A minibinder against the glutathione-dependent formaldehyde-activating enzyme GFA

The target is GFA from Alphaproteobacteria: MPEAAPTPITGSCHCGAVTLTVPHAPEWVNSCNCSLCRRTGALMAYYPDGAVKVTGETRAYVWGDRTIGIHHCPVCGCLTHWRTLGEDFGKMGMNARLLDGFDPDAVEVRKVDGASW

The starting binder has 69 residues: SLRAELLRILRRLLRSARRQARESDHPDHYRRMERAVERTIRDLEAGANPRDYEAETYQMLIVMNGPHN

Co-folded model of the target and the binder:
Amino acid sequence: MPEAAPTPITGSCHCGAVTLTVPHAPEWVNSCNCSLCRRTGALMAYYPDGAVKVTGETRAYVWGDRTIGIHHCPVCGCLTHWRTLGEDFGKMGMNARLLDGFDPDAVEVRKVDGASW
Amino acid sequence: SLRAELLRILRRLLRSARRQARESDHPDHYRRMERAVERTIRDLEAGANPRDYEAETYQMLIVMNGPHN
Repeated sequence: MPEAAPTPITGSCHCGAVTLTVPHAPEWVNSCNCSLCRRTGALMAYYPDGAVKVTGETRAYVWGDRTIGIHHCPVCGCLTHWRTLGEDFGKMGMNARLLDGFDPDAVEVRKVDGASW
Repeated sequence: SLRAELLRILRRLLRSARRQARESDHPDHYRRMERAVERTIRDLEAGANPRDYEAETYQMLIVMNGPHN
């Protein structure tokens, strides 16, 4: 019997203009209380850089040291993903709340006290 | 290994935090980040479970962009 291949998981922003595909469901998500994350409400899942397929136009929010850009849908405002700028850390993040069928009560949530930094 | 990957990221973050503590208009933010990164490196080098530090380490990348309290 053929072994089943991992099934990519898709998601989208609310208006549908941006779609995301991840190679597998996230095993855990990050819930951080830093000033950015408490305002966005994102639950971040992490993948190797380049592993998340993003289609549609996004706009990046970049500030300060410009280590990363935080992307959102310019039509409906949903936070979609982040990527490193310049130096490659080998990681990217995406807002797991956008994944089809995502249930925050059914996934391990790791809390980060980013506000204390 | 995950420990090695996290330490690689953290050492790069430490270099950036130290530089920005000297060069930024917000040195206190970067000094706080420097201390947090140093503590995390110490714990991992002492044998702490790297799985317990993974989320924190990736989140430090975002906070390193700049201060906003």

The site on the target offers aromatic side chains (W28, Y46, W63, W82, F89 and W117), charged ones (E87, K91, E108 and R110) and exposed backbone around D65. The binder lays its third helix across this surface, while its first helix reaches F89 and its second reaches W117. All structures and effects on binding described here are computed, not measured. Each variant is compared with the parent, the best design so far, and its swaps carry forward only when it becomes the new parent.

The first variant is R32->M + N65->H. In helix 2, R32 hydrogen-bonds to the backbone of target W117, and in helix 3, N65 bonds to that of target W63, T67 and I68. Predicted binding is about the same. M32 still touches W117 and H65 bonds to target D65 and T67, which may be enough to compensate.

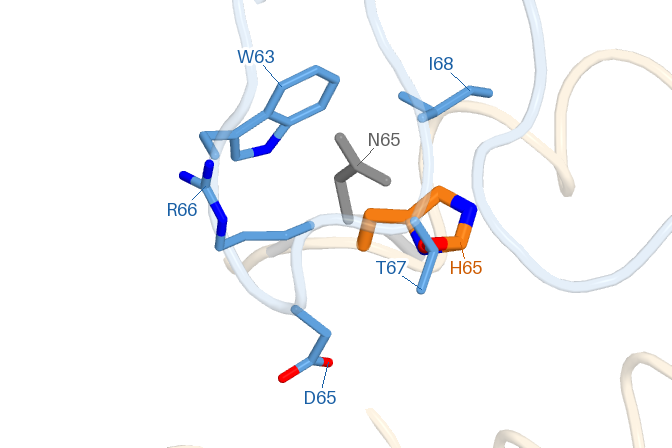
N65->H beside target W63, D65, T67 and I68, with the old side chain gray, the new one orange and target residues blue. Only one of the repeated predictions is pictured each time, with dashes for its possible hydrogen bonds; only those that persist from model to model count as bonds in the text.

E54->I + L61->F alters helix 3, where E54 forms a salt bridge with target R110 and L61 rests against target W82 and F89. This variant is a poorer predicted binder. I54 cannot form the bridge, F61 adds target T84, and binder Y58 loses its hydrogen bond to target K91. Either the missing charge or the bulkier ring could be responsible.

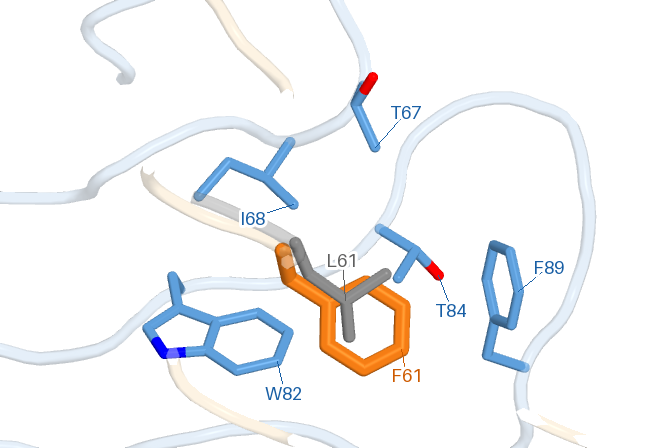
L61->F among target W82, T84 and F89.

In R19->V + A55->R, the old R19 has no lasting target contact, while A55 sits against target W28 and R110. The pair is expected to reduce affinity sharply. The binder can no longer be placed reliably, so new contacts are unknown. A plausible cause is a long, positive side chain forced into a small space beside R110.

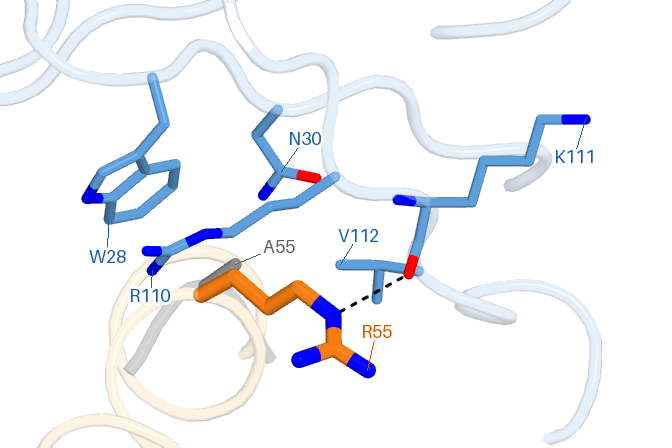
A55->R near target W28, N30 and R110.

M33->V + R51->H replaces a methionine touching target W117 and an arginine paired with target E108. The result is predicted to bind worse. V33 falls short of the target, and H51 makes a backbone hydrogen bond to target R110 but no salt bridge. Both positions may need their reach.

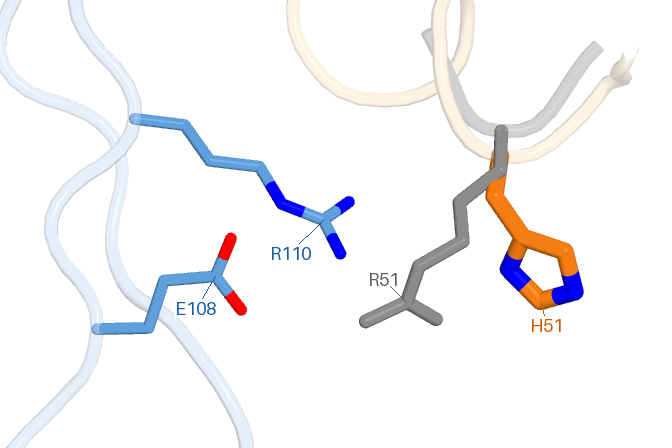
R51->H with target E108 and R110.

R32->L + R51->L exchanges the arginines that bond to the target's W117 backbone and E108. Predicted affinity falls. L32 stays against W117, while L51 only grazes target R110. Since losing R32 is tolerated in the first variant, the missing E108 bridge is the likelier cause.

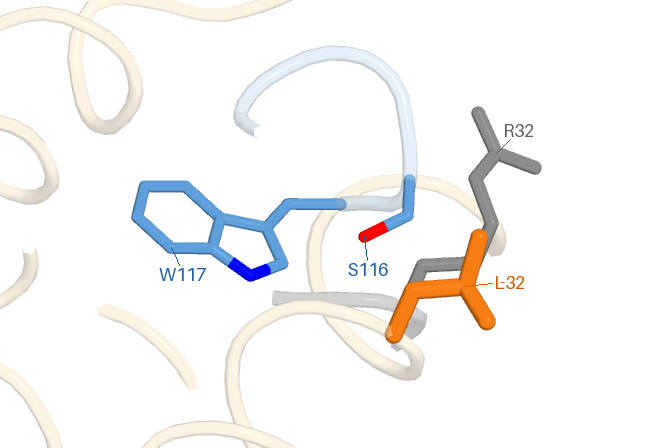
R32->L beside target S116 and W117.

Y58->D + N65->F removes a ring lying against target W28, Y46 and K91, along with the amide that bonds to the target's D65 loop. The variant is predicted to bind worse. D58 forms a salt bridge with K91 but leaves W28, and F65 reaches target F89 but keeps a hydrogen bond only to T67. The gains apparently do not repay the lost packing and backbone bonds.

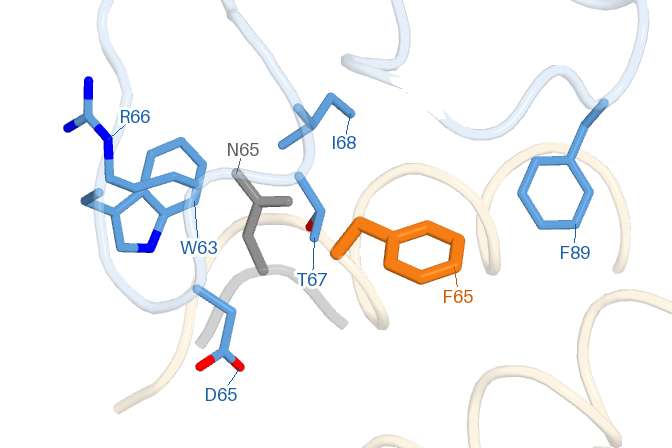
N65->F among target W63, T67, I68 and F89.

V63->M lengthens a side chain that touches target C34 and W117. Expected affinity is essentially unchanged. Methionine meets the same partners, suggesting that there is spare room here but little reward for filling it.

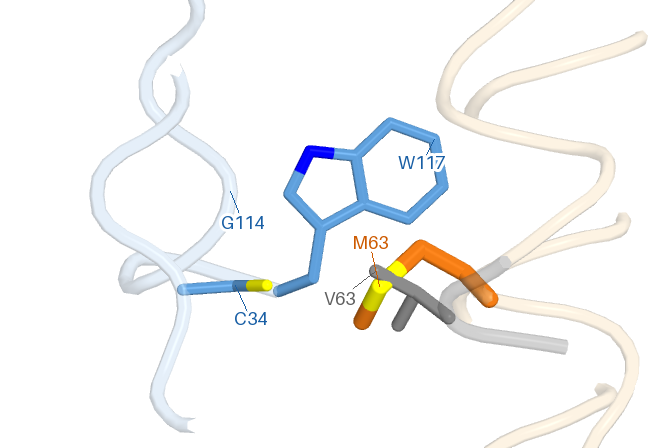
V63->M near target C34, G114 and W117.

N65->Q adds a methylene to the residue bonded to the backbone of target W63, T67 and I68. This swap is expected to enhance affinity, and the variant becomes the parent. Q65 keeps the bonds to T67 and I68 but not W63, and binder H68 gains contact with target R39. The longer amide may fit the loop more comfortably, though the contacts alone do not explain the gain.

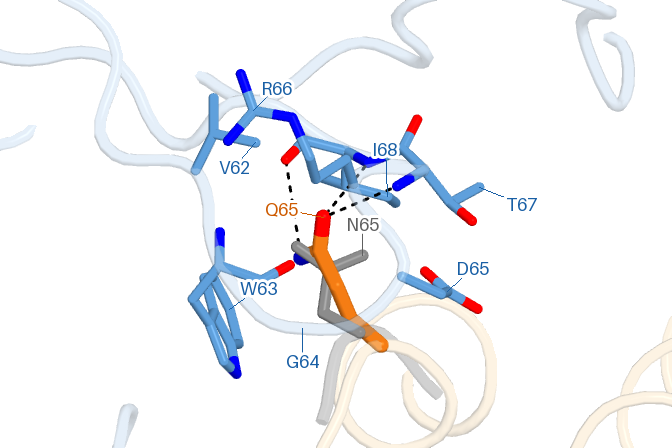
N65->Q along the target stretch from V62 to I68.

A55->L + Q59->K changes the middle of helix 3. A55 lies against target W28 and R110, while Q59 hydrogen-bonds to target N30 and Y46 and touches C32, V112 and W117. This is a far poorer predicted binder, and no reliable placement emerges. Crowding at 55 or a partly buried charge at 59 could each account for that.

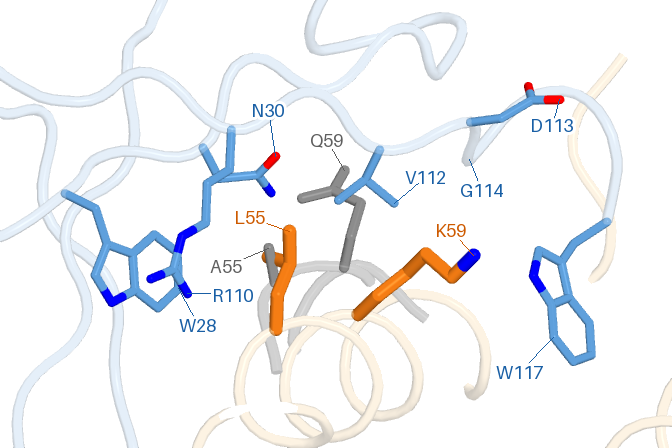
A55->L + Q59->K near target W28, N30, R110, V112 and W117.

A55->G + M60->R removes the methyl group facing target W28 and R110, and a methionine on target W117. Together the swaps are expected to reduce affinity. G55 retains only a backbone bond to target N30. R60 still touches W117, but binder M33 and A36 lose it, so thinner nonpolar packing at either site is a likely reason.

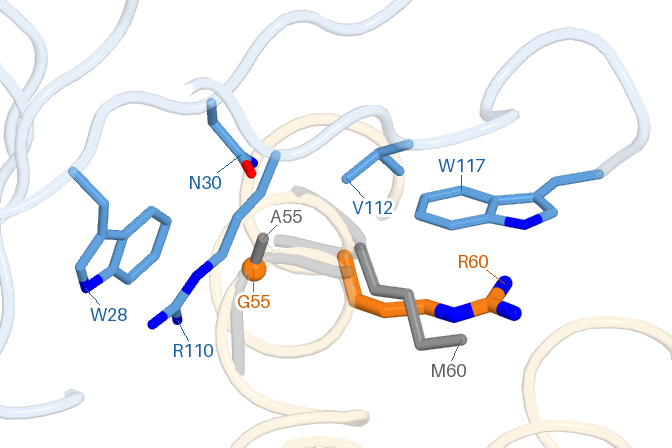
A55->G + M60->R with target W28, N30, R110 and W117.

Q59->Y + P67->K replaces the amide bonded to target N30 and Y46, plus a proline that brushes target W63. Predicted binding is much worse. Y59 adds contact with target C34 and G114 but makes neither hydrogen bond, while K67 remains peripheral. This points to the polar fit of Q59, although losing proline's rigidity may also matter.

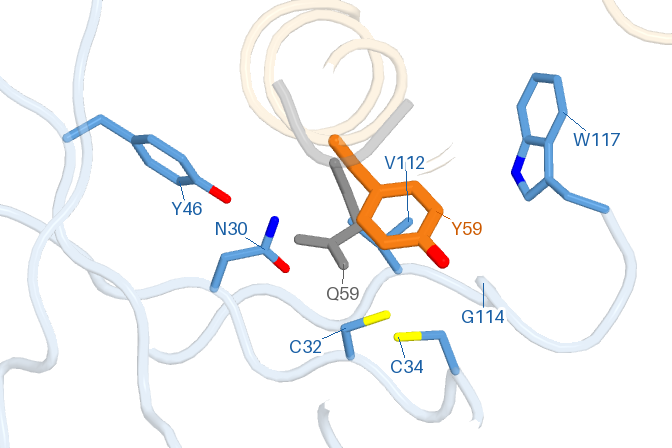
Q59->Y among target N30, C32, Y46, V112 and W117.

In R12->I + L61->I, the old R12 bonds to the backbone of target D88 and touches F89, while L61 meets target W82 and F89. The variant is a better predicted binder and becomes the parent. I12 lies against target E87 and F89, I61 keeps leucine's partners, and binder R8 takes over the D88 bond. Branched nonpolar side chains may enclose F89 better, but neither swap is tested alone.

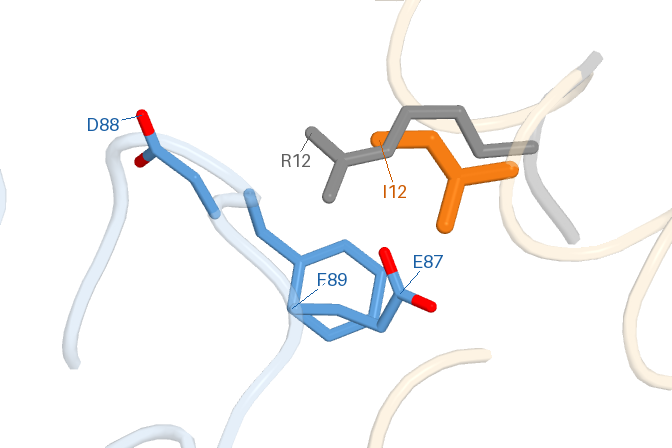
R12->I beside target E87, D88 and F89.

E5->K + I62->V reverses a charge paired with target K91 and trims a side chain touching target I68 and W82. The variant is predicted to bind about as well as the parent. K5 has no lasting contact and V62 keeps both partners, so that salt bridge appears dispensable.

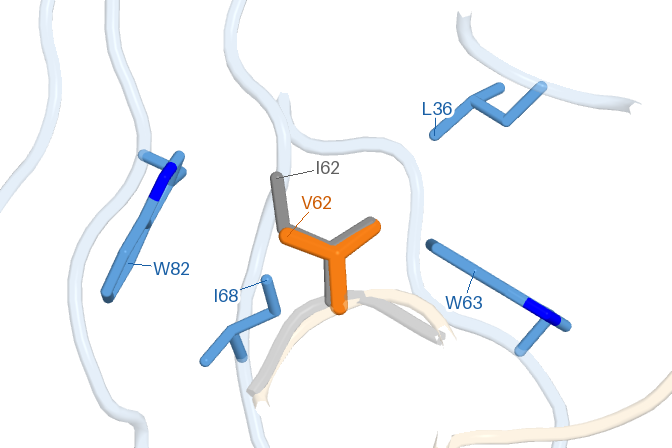
I62->V near target W63, I68 and W82.

R32->Y puts a ring where arginine touches target W117 and bonds to its backbone. Predicted affinity holds level. Y32 also lies on W117 and bonds to the backbone of target S116 instead, apparently an even trade.

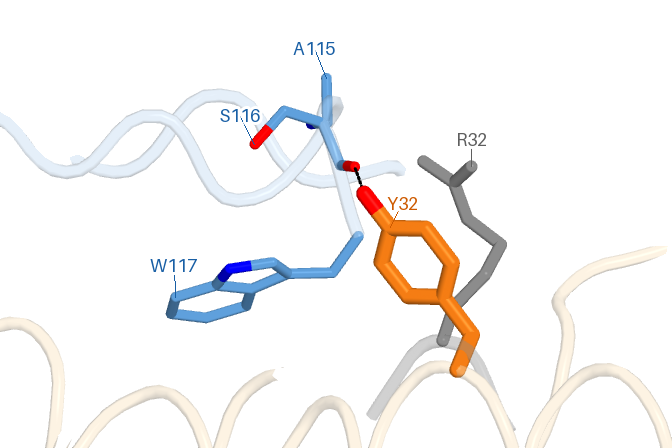
R32->Y with target A115, S116 and W117.

I61->D + Q65->N changes the isoleucine against target W82 and F89 and shortens the amide bonded to target T67 and I68. A poorer predicted binder results. D61 touches I68 and F89 but leaves W82, and N65 bonds to target W63 and T67. Asparagine already trails glutamine here, and a carboxylate among nonpolar residues probably adds a cost for shedding water.

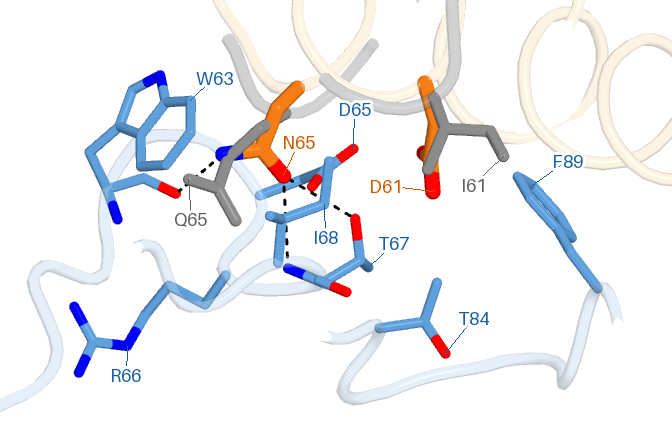
I61->D + Q65->N among target W63, T67, I68 and F89.

E5->D + A36->L shortens the partner of target K91 and enlarges an alanine facing target W117. This variant is predicted to bind better and becomes the parent. D5 loses the salt bridge, binder L36 rests on W117, and binder I61 gains target I68. Fuller cover of the tryptophan is the likeliest explanation, though the swaps are not separated.

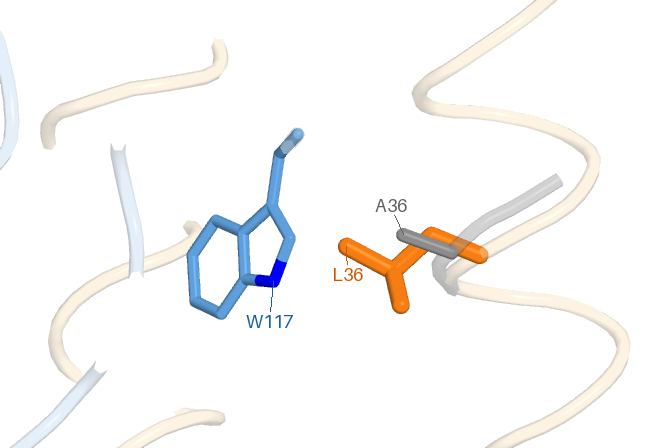
A36->L beside target W117.

N69->L changes the binder's C-terminal residue, whose backbone bonds to target S35. There is no clear change in expected affinity. L69 makes no lasting contact, which suggests that this end position contributes little.

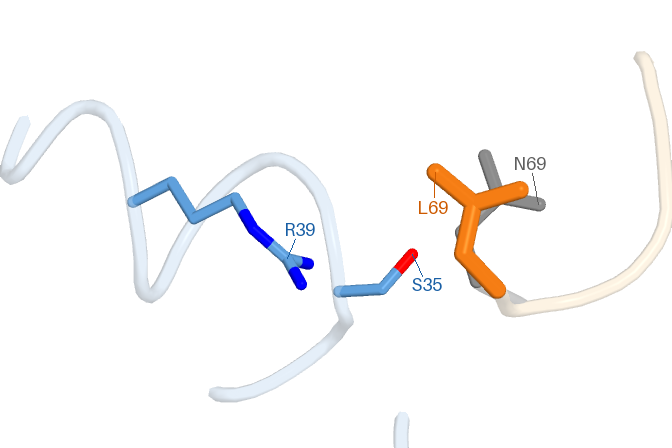
N69->L near target S35 and R39.

R32->M + M64->F replaces an arginine lying on target W117 and a methionine that skims target D65. The combination is expected to reduce affinity. M32 keeps W117 and F64 settles against D65, while binder M33 loses W117 and binder Q59 loses its bond to target Y46. Because R32->M is tolerated in an earlier pairing, suspicion falls on the ring, which may shift helix 3.

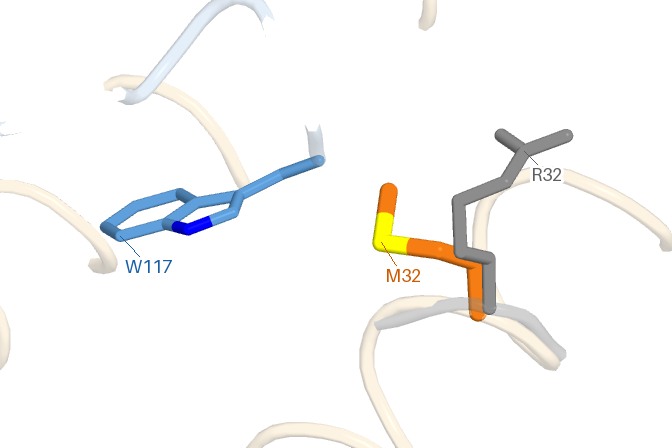
R32->M beside target W117.

The best design carries E5->D + R12->I + A36->L + L61->I + N65->Q. It is predicted to bind far better than the start, with a confidently modelled interface: SLRADLLRILRILLRSARRQARESDHPDHYRRMERLVERTIRDLEAGANPRDYEAETYQMIIVMQGPHN

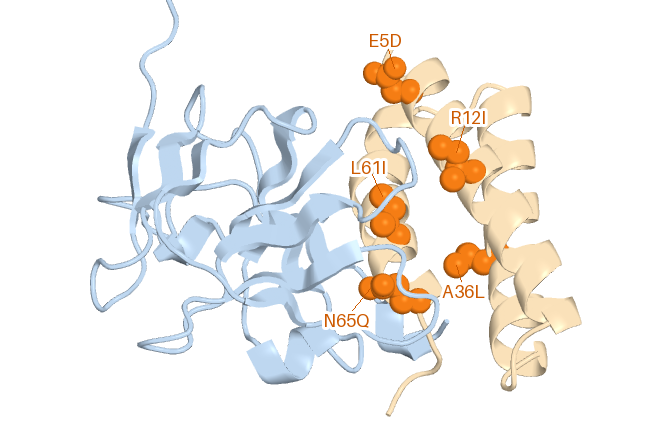
The final complex, with the target pale blue, the binder pale orange and side chains that differ from the start as orange spheres.

The predictions favor a binder whose third helix carries the interface: a small alanine at 55 against target W28 and R110, tyrosine at 58 against target W28, Y46 and K91, glutamine at 59 beside target N30 and Y46, and glutamine at 65 bonding to the backbone of target T67 and I68. Around these, they favor nonpolar cover for the target's rings, with binder I12 and I61 on F89 and binder M33, L36 and M60 on W117. Binder R51 and E54 supply opposite charges for target E108 and R110. Apart from glutamine at 65, these preferences are inferred from paired swaps.

Binder positions 5, 32, 62, 63 and 69 appear tolerant. The predictions disfavor variants with bulk or glycine at 55, lysine or tyrosine at 59, aspartate at 58 or 61, phenylalanine at 61, 64 or 65, or no salt bridge at 51 or 54. The largest predicted losses all involve enlarging 55 or replacing 59.